User: The target is a DUF4031 domain-containing protein from Pseudomonadota.

Target sequence: MTVYVDNEQIQWRGKLWCHMVADTLPELHEFAQKLGLRRSWFQDHGQYWHYDITVSKRNMALALGAVPGDKRTIVTCAKKLKEEN

Starting antibody Fv, numbered sequentially along each chain: VH: DVQLQESGPSLVKPSQTLSLTCSVTGDSISDGYWSWIRKFPGNRLEYMGYVWGDGTAYYNPSLKSRISITRDTSKNQYYLDLNSVTTEDTATYYCANENFEYWGQGTLVTVSA VL: DIVLTQSPATLSVTPGNSVSLSCRASQSVEKKLHWYQQKSHESPRLLIKYAKKLVSGIPSRFSGSGSGTDFTLSINSVETEDFGMYFCQQDYSDLDTFGGGTKLEIK

Predicted complex (target, then binder):
């Protein structure tokens, strides 16, 4: 089971943000808890379910075994998370 | 069960500094951003600014020369200082977490000579 | 600054009837538009986030619609506890702004 992070670095609230997804929702939330992410950073109001993560949290995610994901991987995982939940 | 509670004086004289504390329980202020909002007589809400757990802050430009928002992560508190107040700063002051899901009860601060 | 204009300023309704409240943004906020209820002497209460997502614990008679610049809060079959102030708020920019509010009162 794999957690993926992108590197889009979208500016918001004085931080740069990226997206984090995983193969399943329980694994995504479990990995997010290990990173100390807030559950409110989980976005489930559109077609693409994901966490928004700051660049600093992305760096921690990579150190904990997350894998850089390309746009196709991120989009595919994010849509699957919505479809299966 | 996140709870926020404002504390501080209810009366401040013009030209003085308004200082408020927000005490947070049920969540850590070490992550995320934490906000101050005020409501004037007449029901107008104004966003004042935020502070992140790492100390990064943003201030409403209309207040930027007078406002400071700081935090103490060891006490799980964050603070509002508004300098050089006038009667136009009379308002109910709220603290709120990110996304504004949880608000404090609000504290009315009156600026009067 | 992104200006949020709410209309009407006051809306009088008989309980049981349905109402719609408008919020218009001066520029697109995409879906970053949120709705709050505030009763006298209470803190604001989040009802709807991201234009359409009902917050847990909020009655299903509340719903939201819109994106970009035009947003609507709807209350189907207003109940007596629904009377009070309603605000929209955007967090698309770093400077959050609120609408001027709509007062919902008994007719």
């Amino acid at each position: 089971m794999t957690v993926y992070v992108d590197n889009e670095q979208i500016q918001w609230r004085g931080k740069l943000w990226c997206h984090m997804v995983a193969d399943t929702l329980p694994e995504l939330h479990e990995f997010a808890q290990k990173l100390g992410l807030r559950r409110s950073w989980f976005q489930d109001h559109g077609q693409y379910w994901h966490y928004d993560i700051t660049v600093s949290k992305r760096n921690m995610a990579l150190a904990l075994g997350a894998v850089p994901g390309d746009k196709r991987t991120i989009v595919t995982c994010a849509k699957k998370l919505k479809e299966e939940n | 069960d996140v709870q926020l509670q404002e504390s501080g004086p209810s009366l401040v004289k013009p030209s003085q500094t308004l200082s408020l504390t927000c005490s947070v329980t049920g969540d850590s202020i070490s992550d995320g951003y934490w906000s101050w909002i005020r409501k004037f007589p007449g029901n107008r809400l104004e966003y004042m600014g935020y502070v992140w757990g790492d100390g990064t802050a943003y201030y409403n430009p209309s207040l930027k020369s007078r406002i400071s928002i700081t935090r103490d992560t060891s006490k799980n508190q964050y603070y509002l200082d508004l300098n050089s107040v006038t009667t136009e700063d009379t308002a109910t002051y709220y603290c709120a977490n990110e996304n504004f899901e949880y608000w404090g009860q609000g504290t009315l601060v009156t600026v009067s000579a | 600054d992104i200006v949020l204009t709410q209309s009407p300023a006051t809306l009088s309704v008989t309980p049981g009837n349905s109402v719609s409240l408008s919020c218009r943004a001066s520029q697109s906020v995409e879906k970053k538009l949120h709705w709050y209820q505030q009763k006298s002497h209470e803190s604001p209460r989040l009802l709807i986030k991201y234009a359409k997502k009902l917050v847990s614990g909020i009655p299903s008679r509340f719903s939201g619609s819109g994106s970009g610049t035009d947003f609507t809060l709807s209350i189907n079959s207003v109940e007596t506890e629904d009377f009070g102030m309603y605000f929209c708020q955007q967090d698309y920019s770093d400077l959050d702004t609120f609408g001027g509010g709509t007062k919902l009162e008994i007719k």

Reply: All structures and binding effects here are computational predictions, with no experimental measurements behind them.

User: What does heavy D31W + heavy Y33D do?

Reply: It ranks far lower than the starting design, which remains the parent. In CDR-H1, heavy Asp31 packs against target Arg38 and hydrogen-bonds to it through its own backbone, while heavy Tyr33 rests on target Trp12 and Arg13. The variant has no reliable pose, so its contacts are unknown, but aspartate probably cannot replace that aromatic surface.

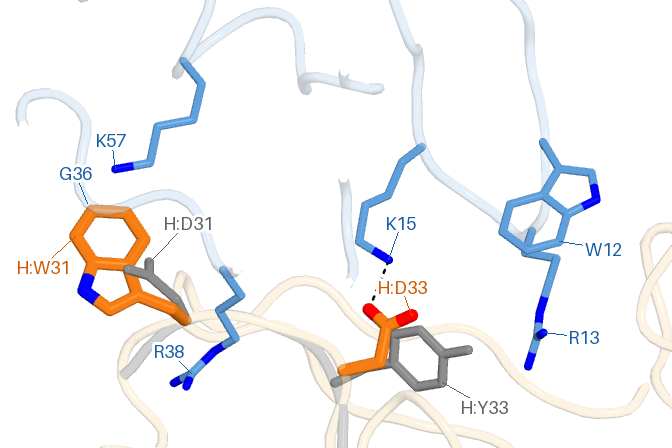
Heavy D31W + heavy Y33D near target Trp12, Arg13 and Arg38, with old side chains gray, new ones orange and target residues blue. Here and below, any dashes link polar atoms that lie close in one sampled model; the description keeps to bonds found in a majority of the models.

User: What about heavy Y33S + heavy Y50F + light Y50R?

Reply: This underperforms in silico and is dropped. Heavy Tyr50, in CDR-H2, packs on target Arg13 and hydrogen-bonds to its backbone. Light Tyr50, in CDR-L2, hydrogen-bonds to target Gln43 and lies against His45. The variant cannot be placed confidently, and with three interface tyrosines altered, no single change can be blamed.

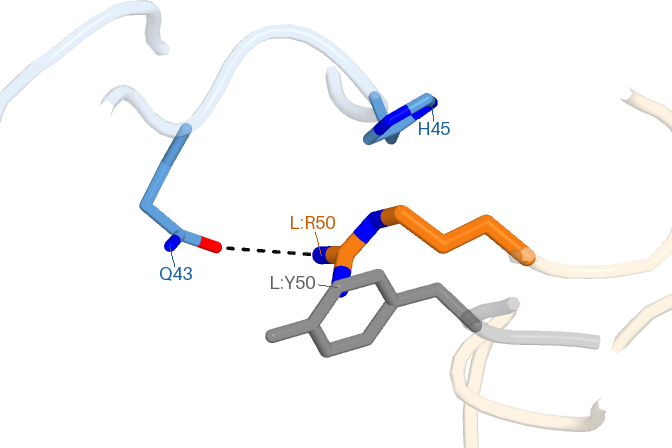
Light Y50R beside target Gln43 and His45.

User: And heavy Y33E + heavy E98Y?

Reply: Binding is predicted to weaken greatly, so the parent stays. Heavy Glu98, in CDR-H3, packs and forms a salt bridge with target Arg38, and hydrogen-bonds to Ser40 and Trp41. No dependable pose emerges, but tyrosine cannot supply that charge, and the ring at heavy 33 is gone too.

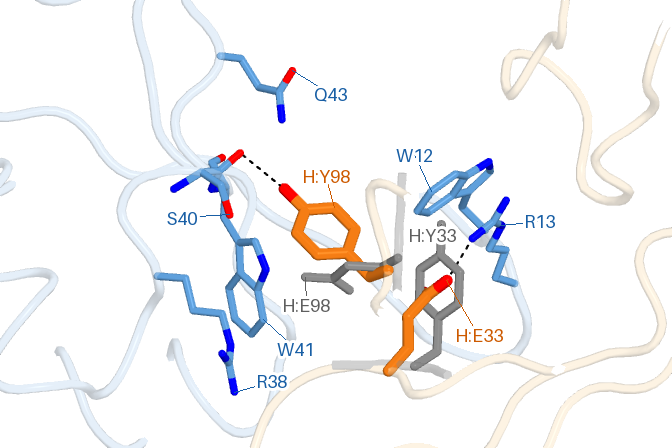
Heavy Y33E + heavy E98Y with target Trp12, Arg13, Arg38, Ser40 and Trp41.

User: How does light K32R + light Y50F fare?

Reply: It ranks higher and becomes the parent. In CDR-L1, light Lys32 only grazes target Trp12, whereas arginine packs against it. Light Phe50 keeps the contact with target His45 but gives up the hydrogen bond to Gln43. Arginine's flat, charged end suits a tryptophan ring, which may explain the gain, though the changes are not separated.

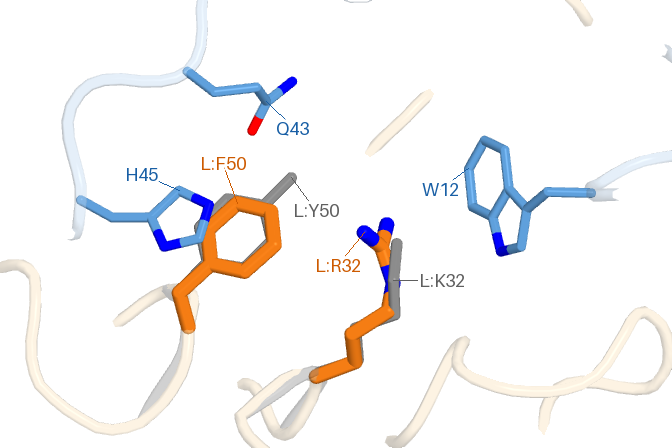
Light K32R + light Y50F with target Trp12, Gln43 and His45.

User: What happens with heavy D54Q + heavy N99E + light Y92M?

Reply: The variant is predicted to bind more weakly and is set aside. In CDR-H2, heavy Asp54 forms a salt bridge with target Lys15, which neutral glutamine hardly reaches. Heavy 99 and light 92 remain marginal contacts. Heavy Asp31 gains packing on target Trp41, but heavy Trp52 loses it, and heavy Glu98 loses its packing and salt bridge with target Arg38. The broken charge pairs are a plausible cause.

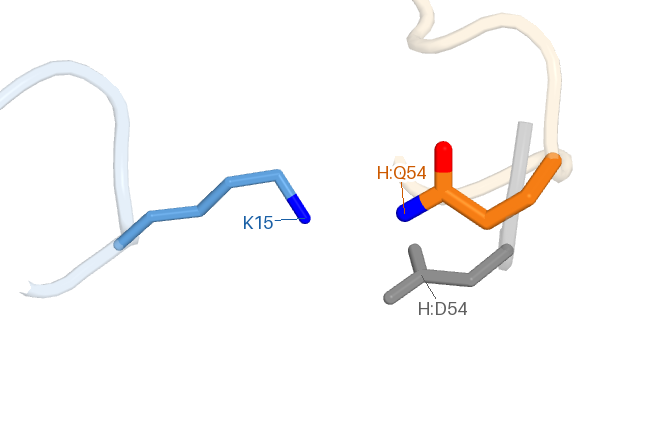
Heavy D54Q beside target Lys15.

User: And heavy D54E + heavy E98Y + light Y92H?

Reply: It underperforms badly in silico, leaving the parent in place. There is no trustworthy pose to inspect. Heavy 54 stays acidic and light Tyr92 only skims target Trp12, so suspicion falls on losing heavy Glu98 opposite target Arg38. Both variants with E98Y fall far, although neither isolates it.

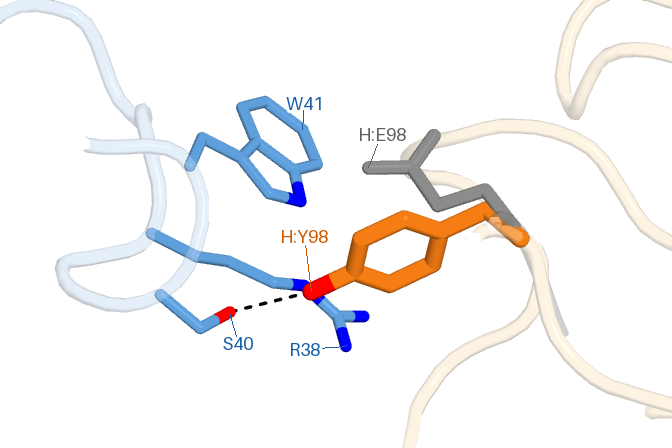
Heavy E98Y with target Arg38, Ser40 and Trp41.

User: What comes of heavy D27T + heavy Y50L + light F50L?

Reply: This ranks lower and is not kept. Heavy Thr27, in CDR-H1, loses aspartate's salt bridge to target Arg38. Heavy Leu50 still packs on target Arg13 but cannot make tyrosine's hydrogen bonds to the Arg13 and Gly14 backbone. Light Leu50 scarcely meets target His45. Heavy Asp31 also lets go of target Arg38, and heavy Trp52 of Trp41. New contacts elsewhere with target Trp12 and Arg13 apparently do not compensate.

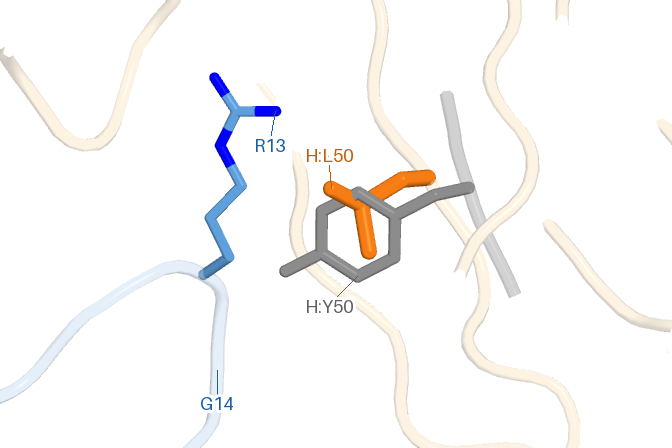
Heavy Y50L beside target Arg13 and Gly14.

User: How about heavy G32V + light F50H?

Reply: It ranks about level with the parent, which stays. In CDR-H1, heavy Val32 packs on target Arg38 and Trp41, which glycine only brushes, but neighbouring heavy Asp31 loses its hold on Arg38. Light His50 lies against target His45 as phenylalanine does. The gains and losses may simply cancel.

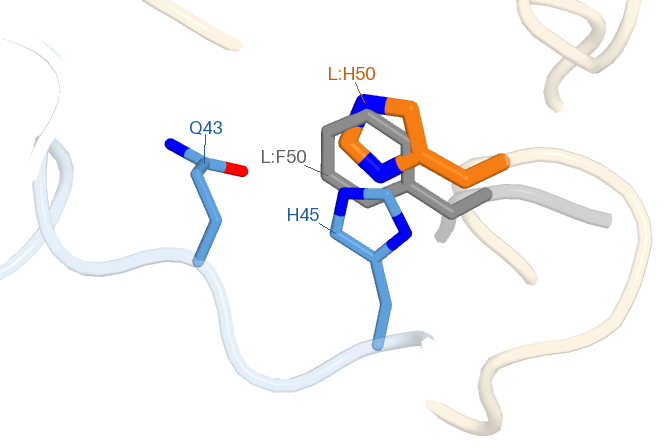
Light F50H beside target Gln43 and His45.

User: What does heavy N99H + light Y92K + light S93T do?

Reply: It outperforms the parent in silico, and all three changes carry forward. In CDR-H3, heavy Asn99 is in faint contact with target Ser40, whereas histidine packs on Trp12. In CDR-L3, light Lys92 stays peripheral and light Thr93 keeps serine's backbone hydrogen bond to target Arg13, though light Asp94 loses its own. The extra ring against Trp12 may help, but its share is not isolated.

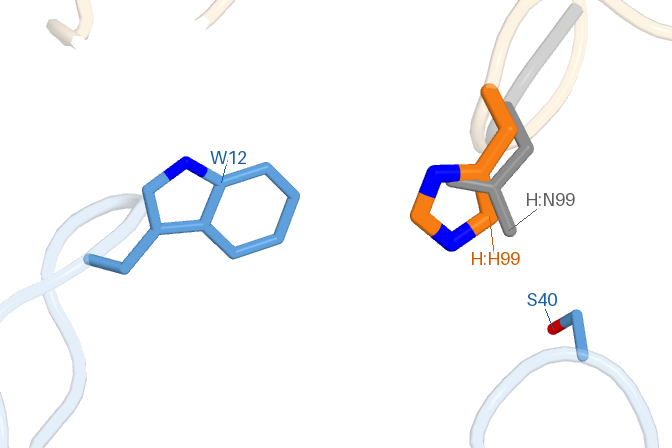
Heavy N99H with target Trp12 and Ser40.

User: And heavy D31K + light F50W?

Reply: Predicted binding is much weaker, so the parent stands. Heavy Lys31 keeps the backbone hydrogen bond to target Arg38 and adds a bond to the Gly36 backbone, but loses aspartate's packing on Arg38. Light Trp50 still contacts target His45. The pose shifts, and heavy Trp52 comes off target Trp41. A positive charge beside Arg38 could be responsible, as could the bulkier light-chain ring.

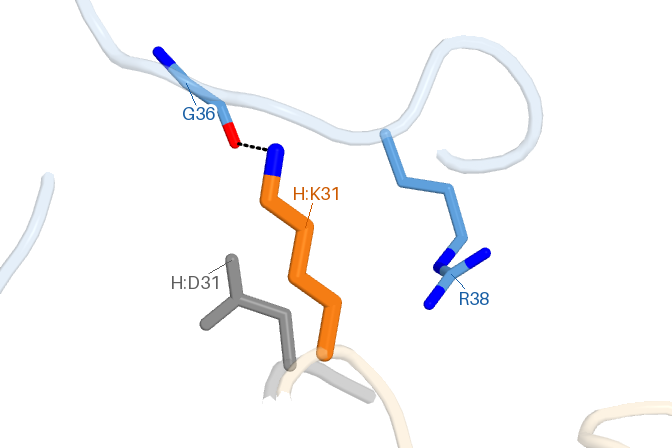
Heavy D31K beside target Gly36 and Arg38.

User: What about heavy Y33F + light K53N + light D96Y?

Reply: This falls far down the ranking and is discarded. In the parent, light Lys53 in CDR-L2 pairs with target Asp44 and packs on His45, while light Asp96 in CDR-L3 pairs with target Arg13. The variant's pose is too uncertain to read. Removing both salt bridges seems more disruptive than removing heavy Tyr33's hydroxyl, but that is an inference.

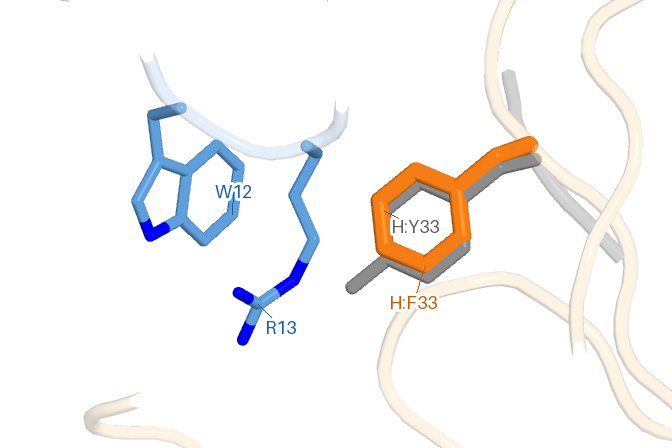
Heavy Y33F beside target Trp12 and Arg13.

User: How does heavy Y33W + light F50Y compare?

Reply: It is predicted to bind more tightly and takes over as parent. Heavy Trp33 keeps tyrosine's packing on target Trp12 and Arg13, and its larger ring also reaches Trp17. Restoring light Tyr50 recovers the hydrogen bond to target Gln43 while keeping His45. Either change could help, and together they seem to outweigh losing heavy Asp31's backbone bond to target Arg38 and heavy His99's packing on Trp12.

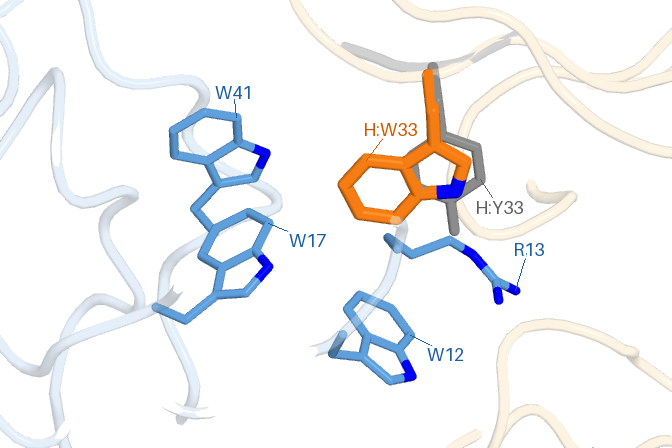
Heavy Y33W with target Trp12, Arg13, Trp17 and Trp41.

User: And heavy D27W + light Y50L?

Reply: The pair is predicted to weaken binding and is dropped. Heavy Trp27 trades the salt bridge with target Arg38 for packing on Gly36 and Arg38. Light Leu50 touches target His45 but loses the Gln43 hydrogen bond. Contacts around target Trp12, Arg13 and Trp41 reshuffle, with both gains and losses. Packing may be a poor substitute for the two polar links.

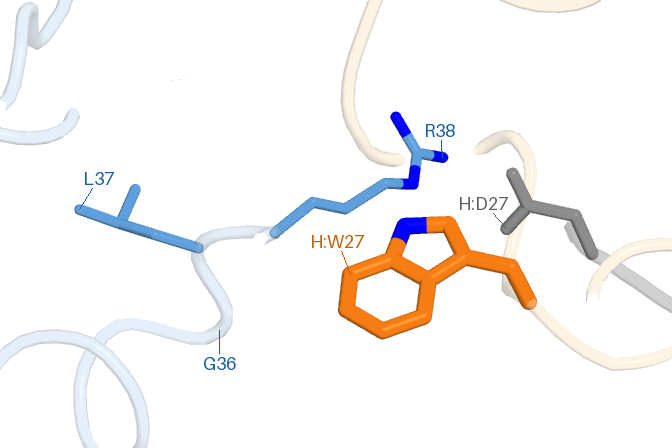
Heavy D27W beside target Gly36, Leu37 and Arg38.

User: What happens with heavy S28I + light D91Y?

Reply: It ranks far below the parent, which is retained. Heavy 28 hardly touches target Arg38 either way. In CDR-L3, light Tyr91 keeps aspartate's packing and backbone hydrogen bond with target Trp12, but light Arg32 loses its packing there. The bulkier residue may displace it, though the contacts do not fully explain so large a drop.

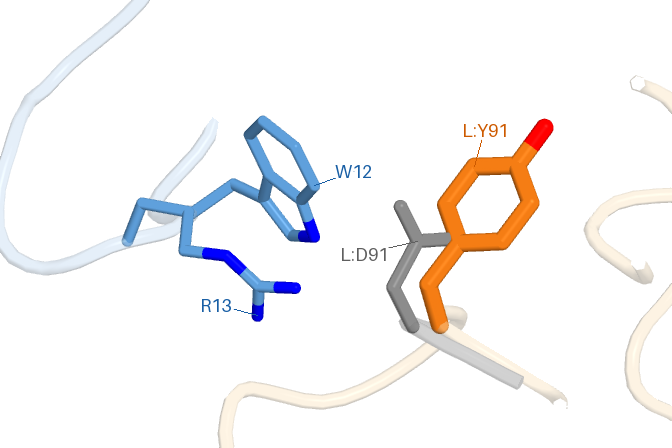
Light D91Y beside target Trp12 and Arg13.

User: How about heavy G32R + light Y50F + light D94S?

Reply: The variant underperforms by a wide margin in silico and is not adopted. Light Asp94, in CDR-L3, holds target Arg13 through a salt bridge, packing and a hydrogen bond to its backbone. No pose is reliable, but serine removes that charge, heavy Arg32 may repel target Arg38, and light Phe50 lacks the hydroxyl for target Gln43.

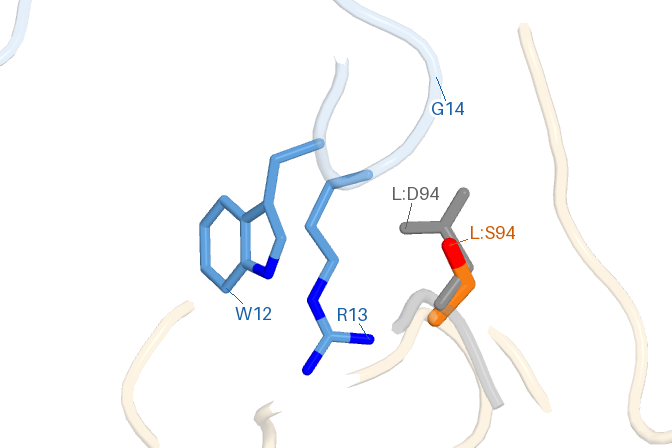
Light D94S with target Trp12, Arg13 and Gly14.

User: And heavy G32D + heavy Y50F + light K92T?

Reply: It ranks lower, so the parent is unchanged. Heavy Asp32 gains packing and a salt bridge with target Arg38, while heavy Glu98 loses its packing there. Heavy Phe50 still rests on target Arg13 but loses the hydrogen bonds to the Arg13 and Gly14 backbone. Light 92 stays marginal, and heavy Thr56 gains contact with target Gly14. The missing hydroxyl is a reasonable suspect, since every variant replacing heavy Tyr50 ranks lower, though always alongside other changes.

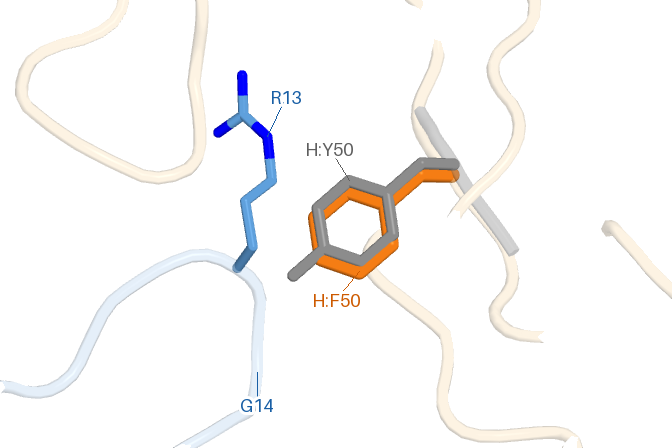
Heavy Y50F beside target Arg13 and Gly14.

User: Which design is best overall?

Reply: The current parent, which ranks far higher than the start and has a confidently predicted interface. It carries heavy Y33W + heavy N99H + light K32R + light Y92K + light S93T, with light 50 back to tyrosine.

Final sequence: VH: DVQLQESGPSLVKPSQTLSLTCSVTGDSISDGWWSWIRKFPGNRLEYMGYVWGDGTAYYNPSLKSRISITRDTSKNQYYLDLNSVTTEDTATYYCANEHFEYWGQGTLVTVSA VL: DIVLTQSPATLSVTPGNSVSLSCRASQSVEKRLHWYQQKSHESPRLLIKYAKKLVSGIPSRFSGSGSGTDFTLSINSVETEDFGMYFCQQDKTDLDTFGGGTKLEIK

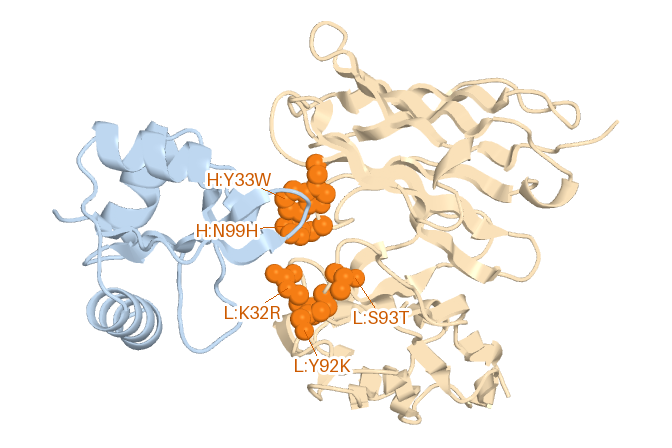
The final complex, with the target pale blue, the binder pale orange and side chains that differ from the start as orange spheres.

User: What does this target want from a binder?

Reply: The predictions favor acids facing its basic residues: heavy Asp27 and Glu98 at target Arg38, heavy Asp31 at Lys57, heavy Asp54 at Lys15, and light Asp94 and Asp96 at Arg13. Light Lys53 supplies the opposite charge for target Asp44.

They also favor broad, flat side chains over the target's Trp12 to Trp17 stretch: tryptophan at heavy 33 and 52, and arginine at light 32, with a compact aspartate at light 91. Heavy Tyr50 offers a hydroxyl to the target's Arg13 and Gly14 backbone. Light 50 is more flexible, accommodating phenylalanine or histidine against target His45, while tyrosine also reaches Gln43.

Because the changes come in groups, the cautions are inferences. The predictions disfavor removing the interface acids, putting small or acidic residues at heavy 33, adding positive charge near target Arg38, stripping the hydroxyl from heavy 50, and adding bulk at light 91.